The target is an adhesin from Bacillales, possibly a single domain of it: MTITDEAREFIEKMMKEAGVSTLRIGYAGAGCCGPSYQLSLEKPQENDAVSLVNEVEVAVDPQVADQVSGLTLGYIQDEQGAGLTMSGGSSCC

The starting binder is a nanobody, numbered sequentially along its chain: QLQLVESGGGLVQAGGSMRLSCAASRNIPRYIIGWHRQAPGKQRELVAKIWDDIILHADSVKGRFTISRDNTKNTVYLQMNSLKVEDTAVYYCAASDPKRPEVYWGQGTQVTVSS

A model of the two together, with the target as the first chain:
Amino acid sequence: MTITDEAREFIEKMMKEAGVSTLRIGYAGAGCCGPSYQLSLEKPQENDAVSLVNEVEVAVDPQVADQVSGLTLGYIQDEQGAGLTMSGGSSCC
Amino acid sequence: QLQLVESGGGLVQAGGSMRLSCAASRNIPRYIIGWHRQAPGKQRELVAKIWDDIILHADSVKGRFTISRDNTKNTVYLQMNSLKVEDTAVYYCAASDPKRPEVYWGQGTQVTVSS
């Protein structure tokens, strides 16, 4: 998993607002390309794999570890606003 | 400029389920949208937030409430399961552009959980 510097800054801003210092990637059910994942700001669960990615604490549910391993969190700013982008994930279906 | 309309509140028995909806008057795909609640005699508190694909739930509602978004309908939902009497409050939808300081609020919807 990769987090760009721009994405890290945005995530840290959201963490400060939420009072939480961990980005969790949890299992969100079956998807058309295998397990779906959900990003949330919450403390790690007991079985999560916890690591630092570009100075961000990331907790990954083992059920989605393969889906997340190639994921890149980036940052975009356009006329509609600013926000995170995700790339390296599946585009199946 | 931006109008938010909550719906779905009402009376429900403890242990029951309810879904709140927050419909936006225009497409706001990158806004931060959240649910807050205010119980009688208490301060307004955050219940859940969603921005892009990242969600947050307050500890008091984790595992019971789920925030979600349908951008094709400009609507954010709060699915509330296993409701408790303590969940009785006025629930407010809020939305903001992360690049700007303005926060838009709905008028609120009452949720009452009876034992």
């Amino acid at each position: 998993m990769t987090i760009t510097d721009e994405a890290r800054e945005f995530i840290e801003k959201m963490m400060k607002e939420a009072g939480v210092s961990t980005l969790r990637i949890g299992y969100a059910g079956a998807g058309c390309c295998g397990p779906s994942y959900q990003l949330s700001l919450e403390k790690p669960q007991e079985n999560d794999a916890v690591s630092l990615v570009n100075e961000v604490e990331v907790a990954v549910d083992p059920q989605v570890a393969d889906q997340v391993s190639g994921l890149t969190l980036g940052y975009i700013q356009d006329e509609q606003g600013a926000g995170l982008t995700m790339s390296g994930g599946s585009s199946c279906c | 400029q931006l109008q938010l309309v909550e719906s779905g509140g009402g009376l429900v028995q403890a242990g029951g389920s309810m879904r709140l909806s927050c419909a936006a008057s225009r497409n706001i795909p990158r806004y931060i949208i959240g649910w807050h609640r205010q119980a009688p005699g208490k301060q307004r508190e955050l219940v859940a937030k969603i921005w892009d694909d990242i969600i947050l739930h307050a500890d008091s509602v984790k595992g019971r409430f789920t925030i979600s978004r349908d951008n094709t309908k400009n609507t954010v939902y709060l699915q509330m399961n296993s409701l408790k009497v303590e969940d009785t409050a006025v629930y407010y939808c809020a939305a903001s552009d992360p690049k700007r300081p303005e926060v838009y609020w709905g008028q609120g919807t009452q949720v009452t959980v009876s034992s």

Every structure and binding outcome described here is a computational prediction, not a measurement.

## Mutant 1: position 98

The starting binder is our first template, the best design so far. Its CDR3 residue P98 rests against the target's F10. Is P to Y at position 98 predicted to be an improvement?

Yes, a large one. Y98 keeps F10 and also reaches the target's M14, A82 and G83, although binder I54 loses target L84. The broad aromatic ring probably covers surface that proline cannot reach. This mutant becomes the template.

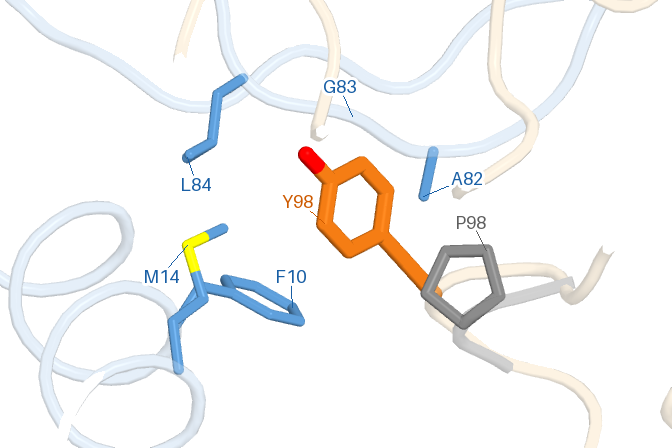
P to Y at position 98, with the old side chain in gray, the new one in orange, and target residues F10, M14, A82, G83 and L84 in blue. Here and below, any dashes link polar atoms that lie close in one sampled model; a bond that most other predictions lack is treated as absent in the text.

## Mutant 2: positions 53 and 97

In CDR2, D53 hydrogen-bonds through its backbone to the target's Q38, while D97 in CDR3 has no stable partner. Are D to T at position 53 and D to R at position 97 together favourable or unfavourable?

Favourable, by prediction, and both carry forward. T53 keeps the backbone bond and lies against target M86, and R97 grazes target Q80. Nearby, the binder's W51 and I54 gain nonpolar contacts as Y98 and K99 give some up. Better CDR2 packing or the removal of negative charge could be responsible, but neither mutation can be credited alone.

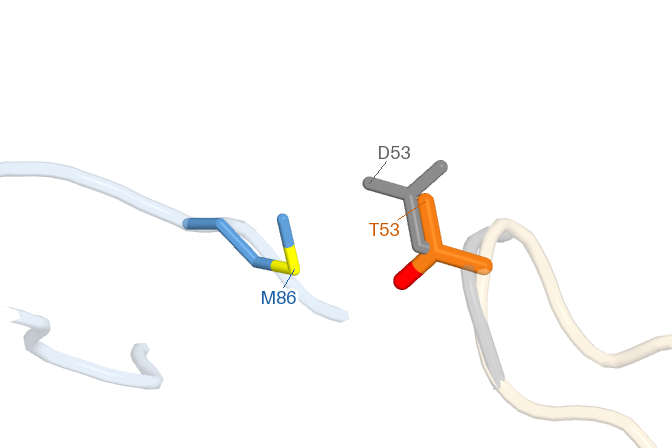
D to T at position 53, beside target M86.

## Mutant 3: positions 56 and 99

L56 in CDR2 touches the target's A18, and K99 in CDR3 makes no lasting contact in this template. Does L to I at position 56, with K to N at position 99, reduce binding?

Yes, predicted binding falls sharply, and the template stays. I56 meets target L41 instead of A18, and N99 finds no partner. Binder R30 gains a hydrogen bond, but W51 loses target L41 and Y98 loses target A82. Isoleucine's branching near the backbone may disturb the packing, though the lost lysine could matter too.

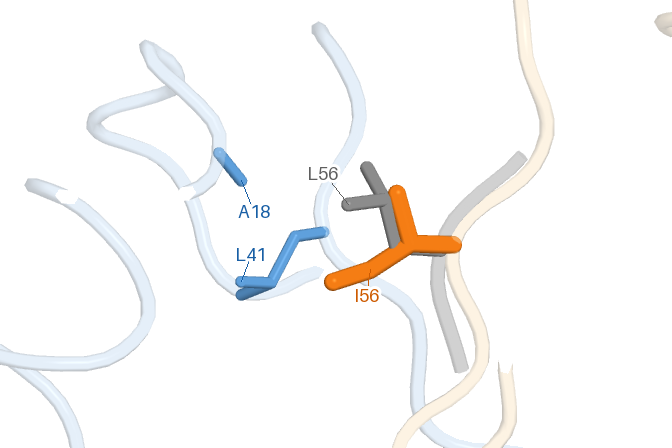
L to I at position 56, with target A18 and L41.

## Mutant 4: position 29

P29 in CDR1 sits against Q80 in a target loop. With P to L at position 29, would binding suffer?

No, it is expected to improve, and L29 joins the template. The leucine only brushes Q80, but binder N27 now hydrogen-bonds to that residue, R30 bonds to the backbone of target G81, and Y98 reaches target Y75. The benefit seems indirect: removing proline's backbone constraint may let CDR1 settle against the target.

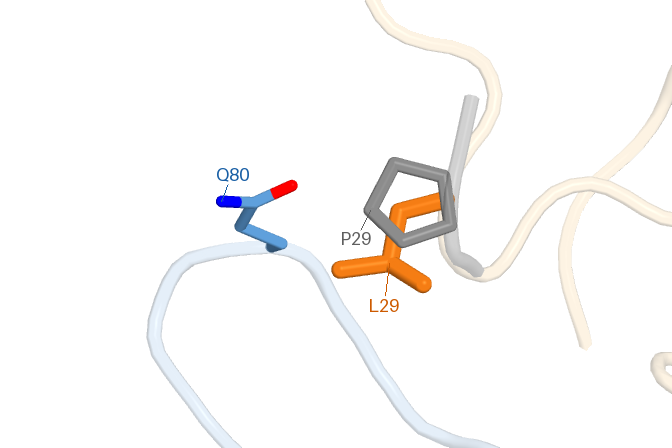
P to L at position 29, beside target Q80.

## Mutant 5: positions 54 and 56

I54 in CDR2 nestles among the target's M14, L23, L39, S40, L41 and L84, while L56 touches target A18. If your budget covers only improvements, does I to Q at position 54, with L to D at position 56, qualify?

It doesn't: the prediction is far worse, and the template stands. The mutant cannot be placed reliably on the target, so its contacts are unknown. Burying polar or charged groups against a greasy surface is probably costly, though the pair does not reveal each mutation's share.

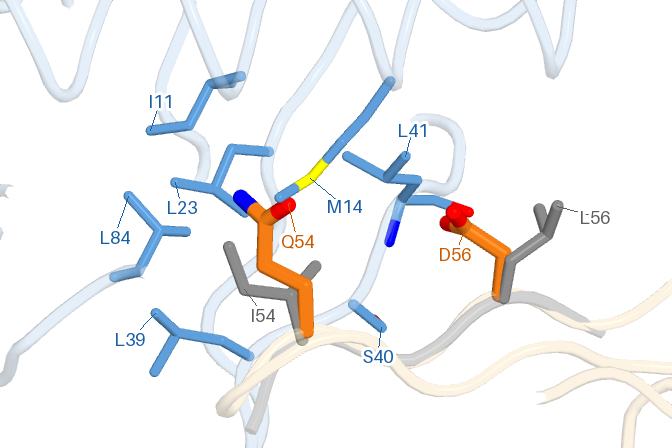
I to Q at position 54 and L to D at position 56, laid onto the template's pose among target I11, M14, L23, L39, S40, L41 and L84.

## Mutant 6: position 49

K49 in CDR2 forms a salt bridge with E17 on a target helix. Is K to H at position 49 predicted to improve on the template?

No, it is a large step backward and is dropped. H49 holds no steady contact, and the binder's N27, W51 and T53 lose target Q80, L41 and M86, respectively. Histidine is shorter than lysine and mostly uncharged at neutral pH, so it likely cannot replace the ion pair.

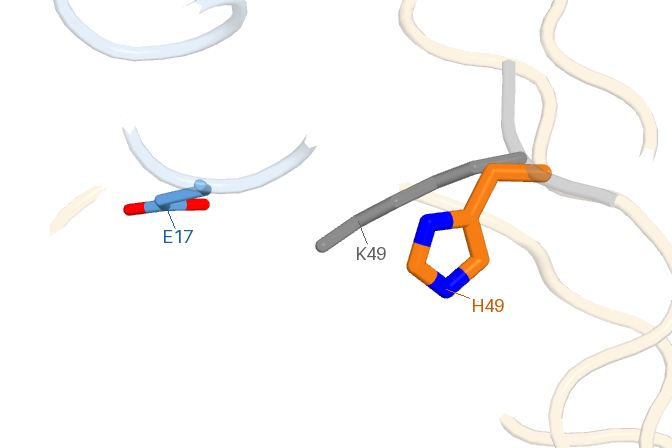
K to H at position 49, with target E17.

## Mutant 7: position 54

I to L at position 54 rearranges the side chain that fits among the target's M14, L23, L39, S40, L41 and L84. Is this favourable or unfavourable?

Strongly unfavourable in the prediction, so I54 stays. L54 loses M14 and L23 while keeping the others, and the binder's N27 and T53 part from target Q80 and M86. Since leucine matches isoleucine in size and greasiness, this pocket appears to select for shape as well.

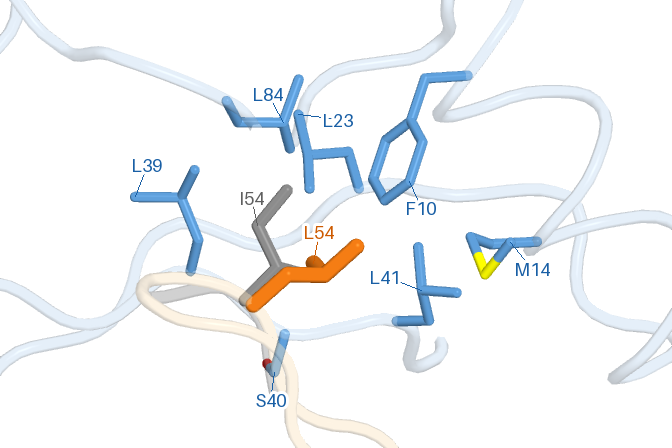
I to L at position 54, among target F10, M14, L23, L39, S40, L41 and L84.

## Mutant 8: position 51

W51 in CDR2 spans the target's F10, M14 and L41. Does W to V at position 51 reduce binding?

Yes, modelled binding drops steeply, and the template keeps W51. V51 touches F10 and M14 but misses L41. The salt bridge to target E17 also goes, along with contacts to M86 and A18, although binder D52 gains packing on target G83 and L84. Valine is probably too small to cover this patch and support its neighbours.

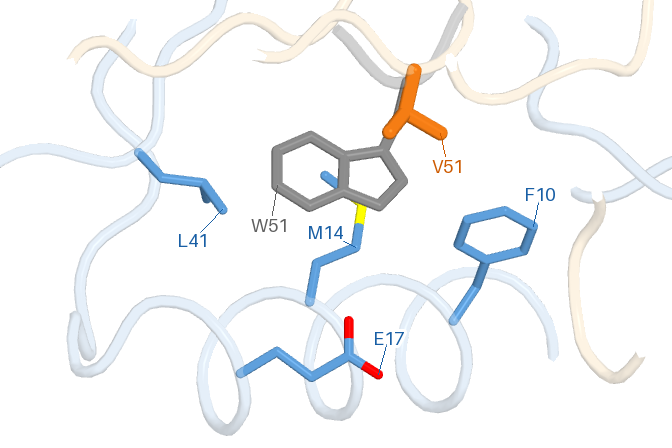
W to V at position 51, with target F10, M14, E17 and L41.

## Mutant 9: position 98

Y98 now lies against the target's F10, K13, Y75 and A82. Would binding suffer from Y to R at position 98?

No, it is predicted to hold steady, leaving the template unchanged. R98 keeps F10 and A82 and hydrogen-bonds to the A82 backbone, but loses K13 and Y75. Binder D52 gains some packing while W51 and I54 shed some. Arginine's long stem and polar tip may together make up for the ring.

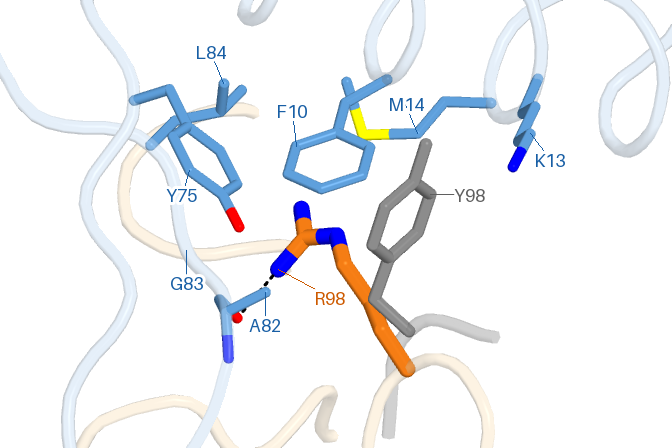
Y to R at position 98, with target F10, K13, M14, Y75, A82, G83 and L84.

## Mutant 10: position 55

I55 in CDR2 touches Q38 and S40 on a target strand and pairs backbone to backbone with its L39 and L41. On a budget reserved for improvements, does I to V at position 55 qualify?

It doesn't; computed binding is flat, and I55 remains. V55 makes all the same contacts. The main chain likely does much of the work here, and valine suits a strand as isoleucine does.

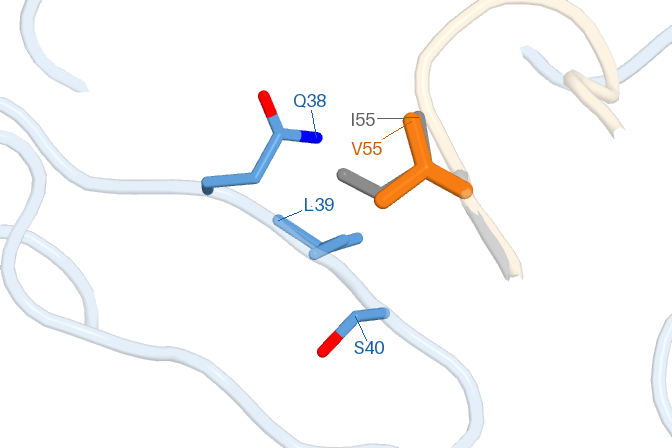
I to V at position 55, alongside target Q38, L39 and S40.

## Mutant 11: position 53

Binder T53 bonds through its backbone to target Q38 and leans on M86. Is T to R at position 53 predicted to be an improvement?

No, it is a step backward and is not kept. R53 retains both interactions, while binder W51 loses target F10. A long, charged side chain may unsettle nearby packing, but the contacts at position 53 do not explain the decline.

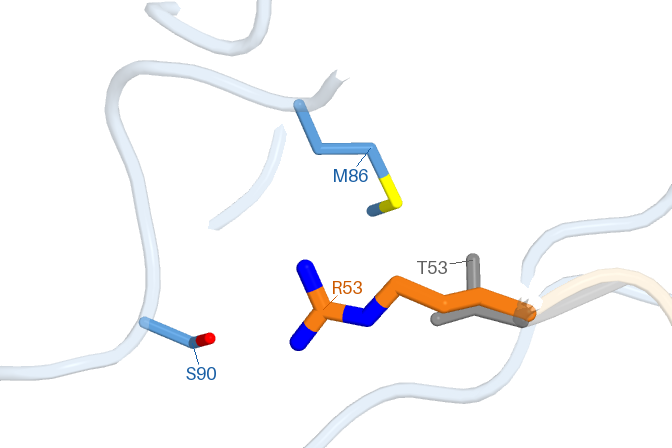
T to R at position 53, with target M86 and S90.

## Mutant 12: position 53

T to V at position 53 swaps a hydroxyl for a methyl group in the residue that meets target Q38 and M86. Is that favourable or unfavourable?

Neither; the prediction looks neutral, and T53 stays. V53 preserves both interactions, and added packing of binder L29 on target Q80 and I54 on target I11 brings no clear benefit. The hydroxyl seems dispensable when the compact shape is retained.

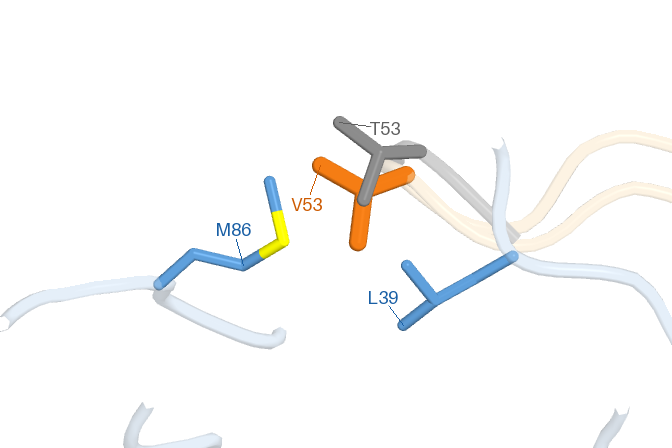
T to V at position 53, with target L39 and M86.

## Mutant 13: positions 53 and 56

The template's T53 engages target Q38 and M86, and its L56 touches A18. Does T to M at position 53, with L to V at position 56, reduce binding?

Yes, greatly, according to the prediction, so neither is kept. M53 spreads over target L39, L84, T85 and M86 but gives up the backbone bond to Q38. V56 trades A18 for target L41, and the binder's N27 and Y98 lose target Q80 and Y75. The shift at position 56 echoes mutant 3, which suggests that early branching fits poorly there, although neither mutant isolates it.

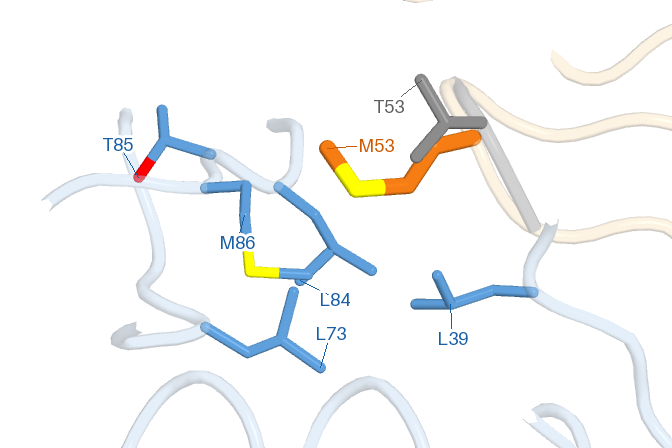
T to M at position 53, among target L39, L73, L84, T85 and M86.

## Mutant 14: position 56

Binder L56 rests on A18 of the target helix. If L to Y at position 56 were made, would binding suffer?

No, predicted binding improves, and this becomes the template. Y56 holds A18 while extending to target V20 and L41, and binder I32 comes against target F10. The ring seems large enough to bridge helix and strand, whereas isoleucine and valine reach L41 but lose A18.

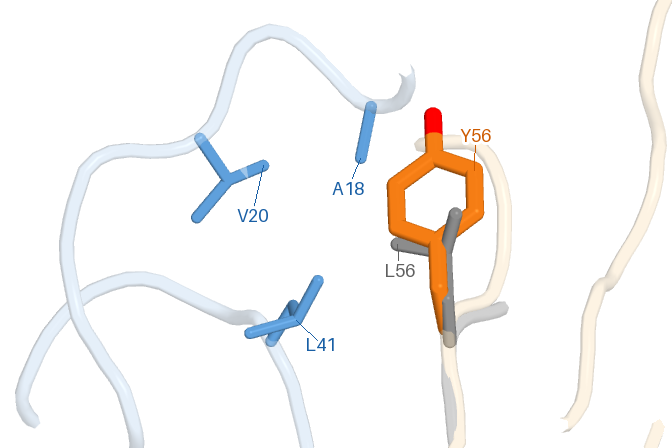
L to Y at position 56, with target A18, V20 and L41.

## Mutant 15: positions 51 and 55

Binder W51 covers target F10, M14 and L41, and I55 touches Q38 and S40 while pairing with the target strand. If you can afford only gains, does W to Y at position 51, with I to L at position 55, qualify?

It doesn't; computed binding goes down, and both are discarded. Y51 loses F10, L55 loses S40 despite keeping its backbone bonds, and binder T53 leaves target M86. The smaller ring may cover the patch less well, but either mutation could be responsible.

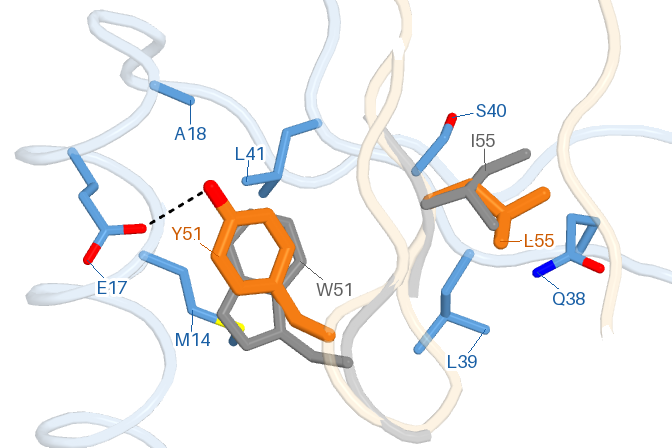
W to Y at position 51 and I to L at position 55, with target M14, E17, A18, Q38, L39, S40 and L41.

## Mutant 16: position 53

With Y56 in the template, T53 still meets target Q38 and M86. Is T to V at position 53 predicted to be an improvement in this setting?

No, it is roughly equal, so T53 remains. V53 keeps both interactions, and binder D52 adds contact with target G83. Once again, these similarly shaped residues appear interchangeable.

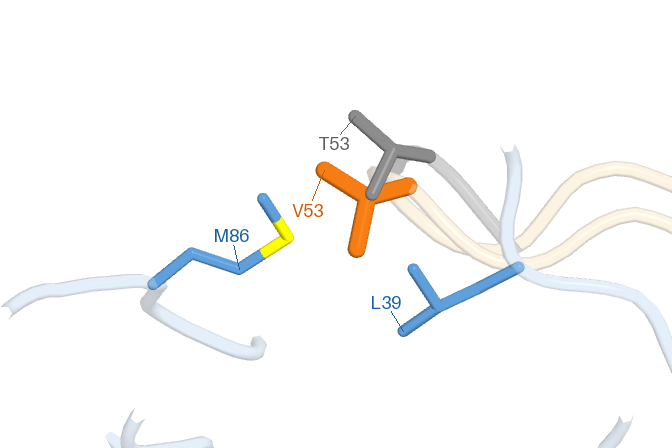
T to V at position 53, beside target L39 and M86.

## Mutant 17: position 49

Binder K49 still pairs with the negative charge of target E17. Is K to Y at position 49 favourable or unfavourable?

Very unfavourable, as modelled, and K49 stays. Y49 lies against target M14 and hydrogen-bonds to its backbone, but the salt bridge is gone. The binder's I32, W51 and Y56 also lose target F10, L41 and V20, respectively. As with histidine, the missing positive charge is a likely cause.

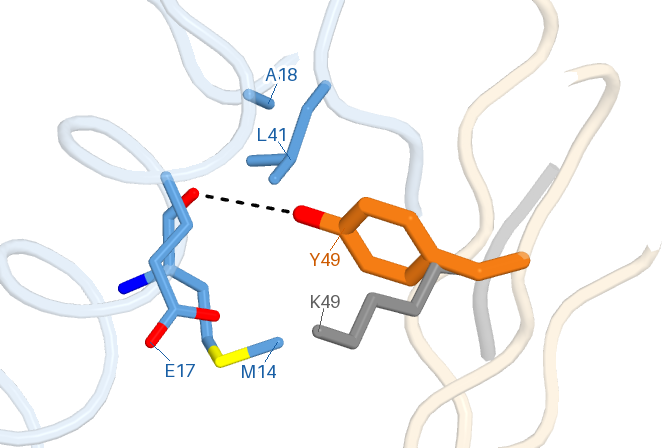
K to Y at position 49, with target M14, E17, A18 and L41.

## What the target wants

The best design overall is mutant 14, predicted to bind far better than the start: QLQLVESGGGLVQAGGSMRLSCAASRNILRYIIGWHRQAPGKQRELVAKIWDTIIYHADSVKGRFTISRDNTKNTVYLQMNSLKVEDTAVYYCAASRYKRPEVYWGQGTQVTVSS

It carries P to L at position 29, D to T at position 53, L to Y at position 56, D to R at position 97 and P to Y at position 98.

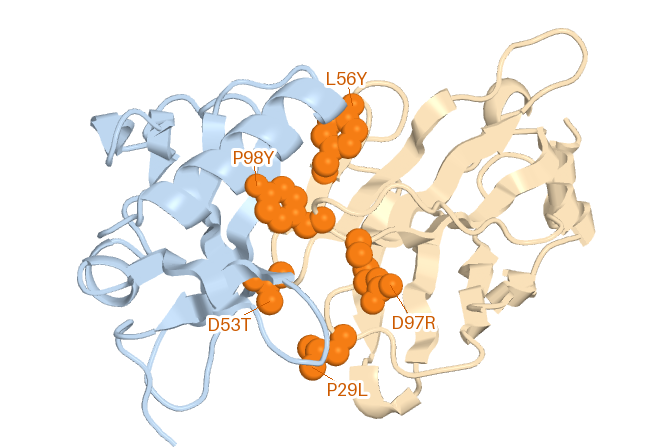
The final complex, with the target in pale blue, the binder in pale orange, and side chains that differ from the start as orange spheres.

The predictions favour an interface centred on CDR2. They prefer lysine at position 49 to pair with target E17, tryptophan at 51 to cover F10, M14 and L41, and isoleucine at 54 to fit the pocket that includes M14 and L23. Tyrosine at 56 extends that coverage to target A18 and V20. Positions 53 and 55 bond to the target strand through their backbones and suit compact, branched side chains: threonine or valine at 53, isoleucine or valine at 55.

Around this core, the predictions favour a large residue at position 98 against target F10, with tyrosine and arginine about equal. They also prefer leucine to proline at 29, beside the binder's R30 and its salt bridge to target D78. The separate value of R97 is unknown.

They weigh against removing the charge at 49, shrinking 51, reshaping 54 even to leucine, and placing arginine at 53. Less certainly, because the evidence comes from paired mutations, they also disfavour polar or charged replacements such as glutamine at 54 and aspartate at 56, methionine at 53, and isoleucine or valine at 56.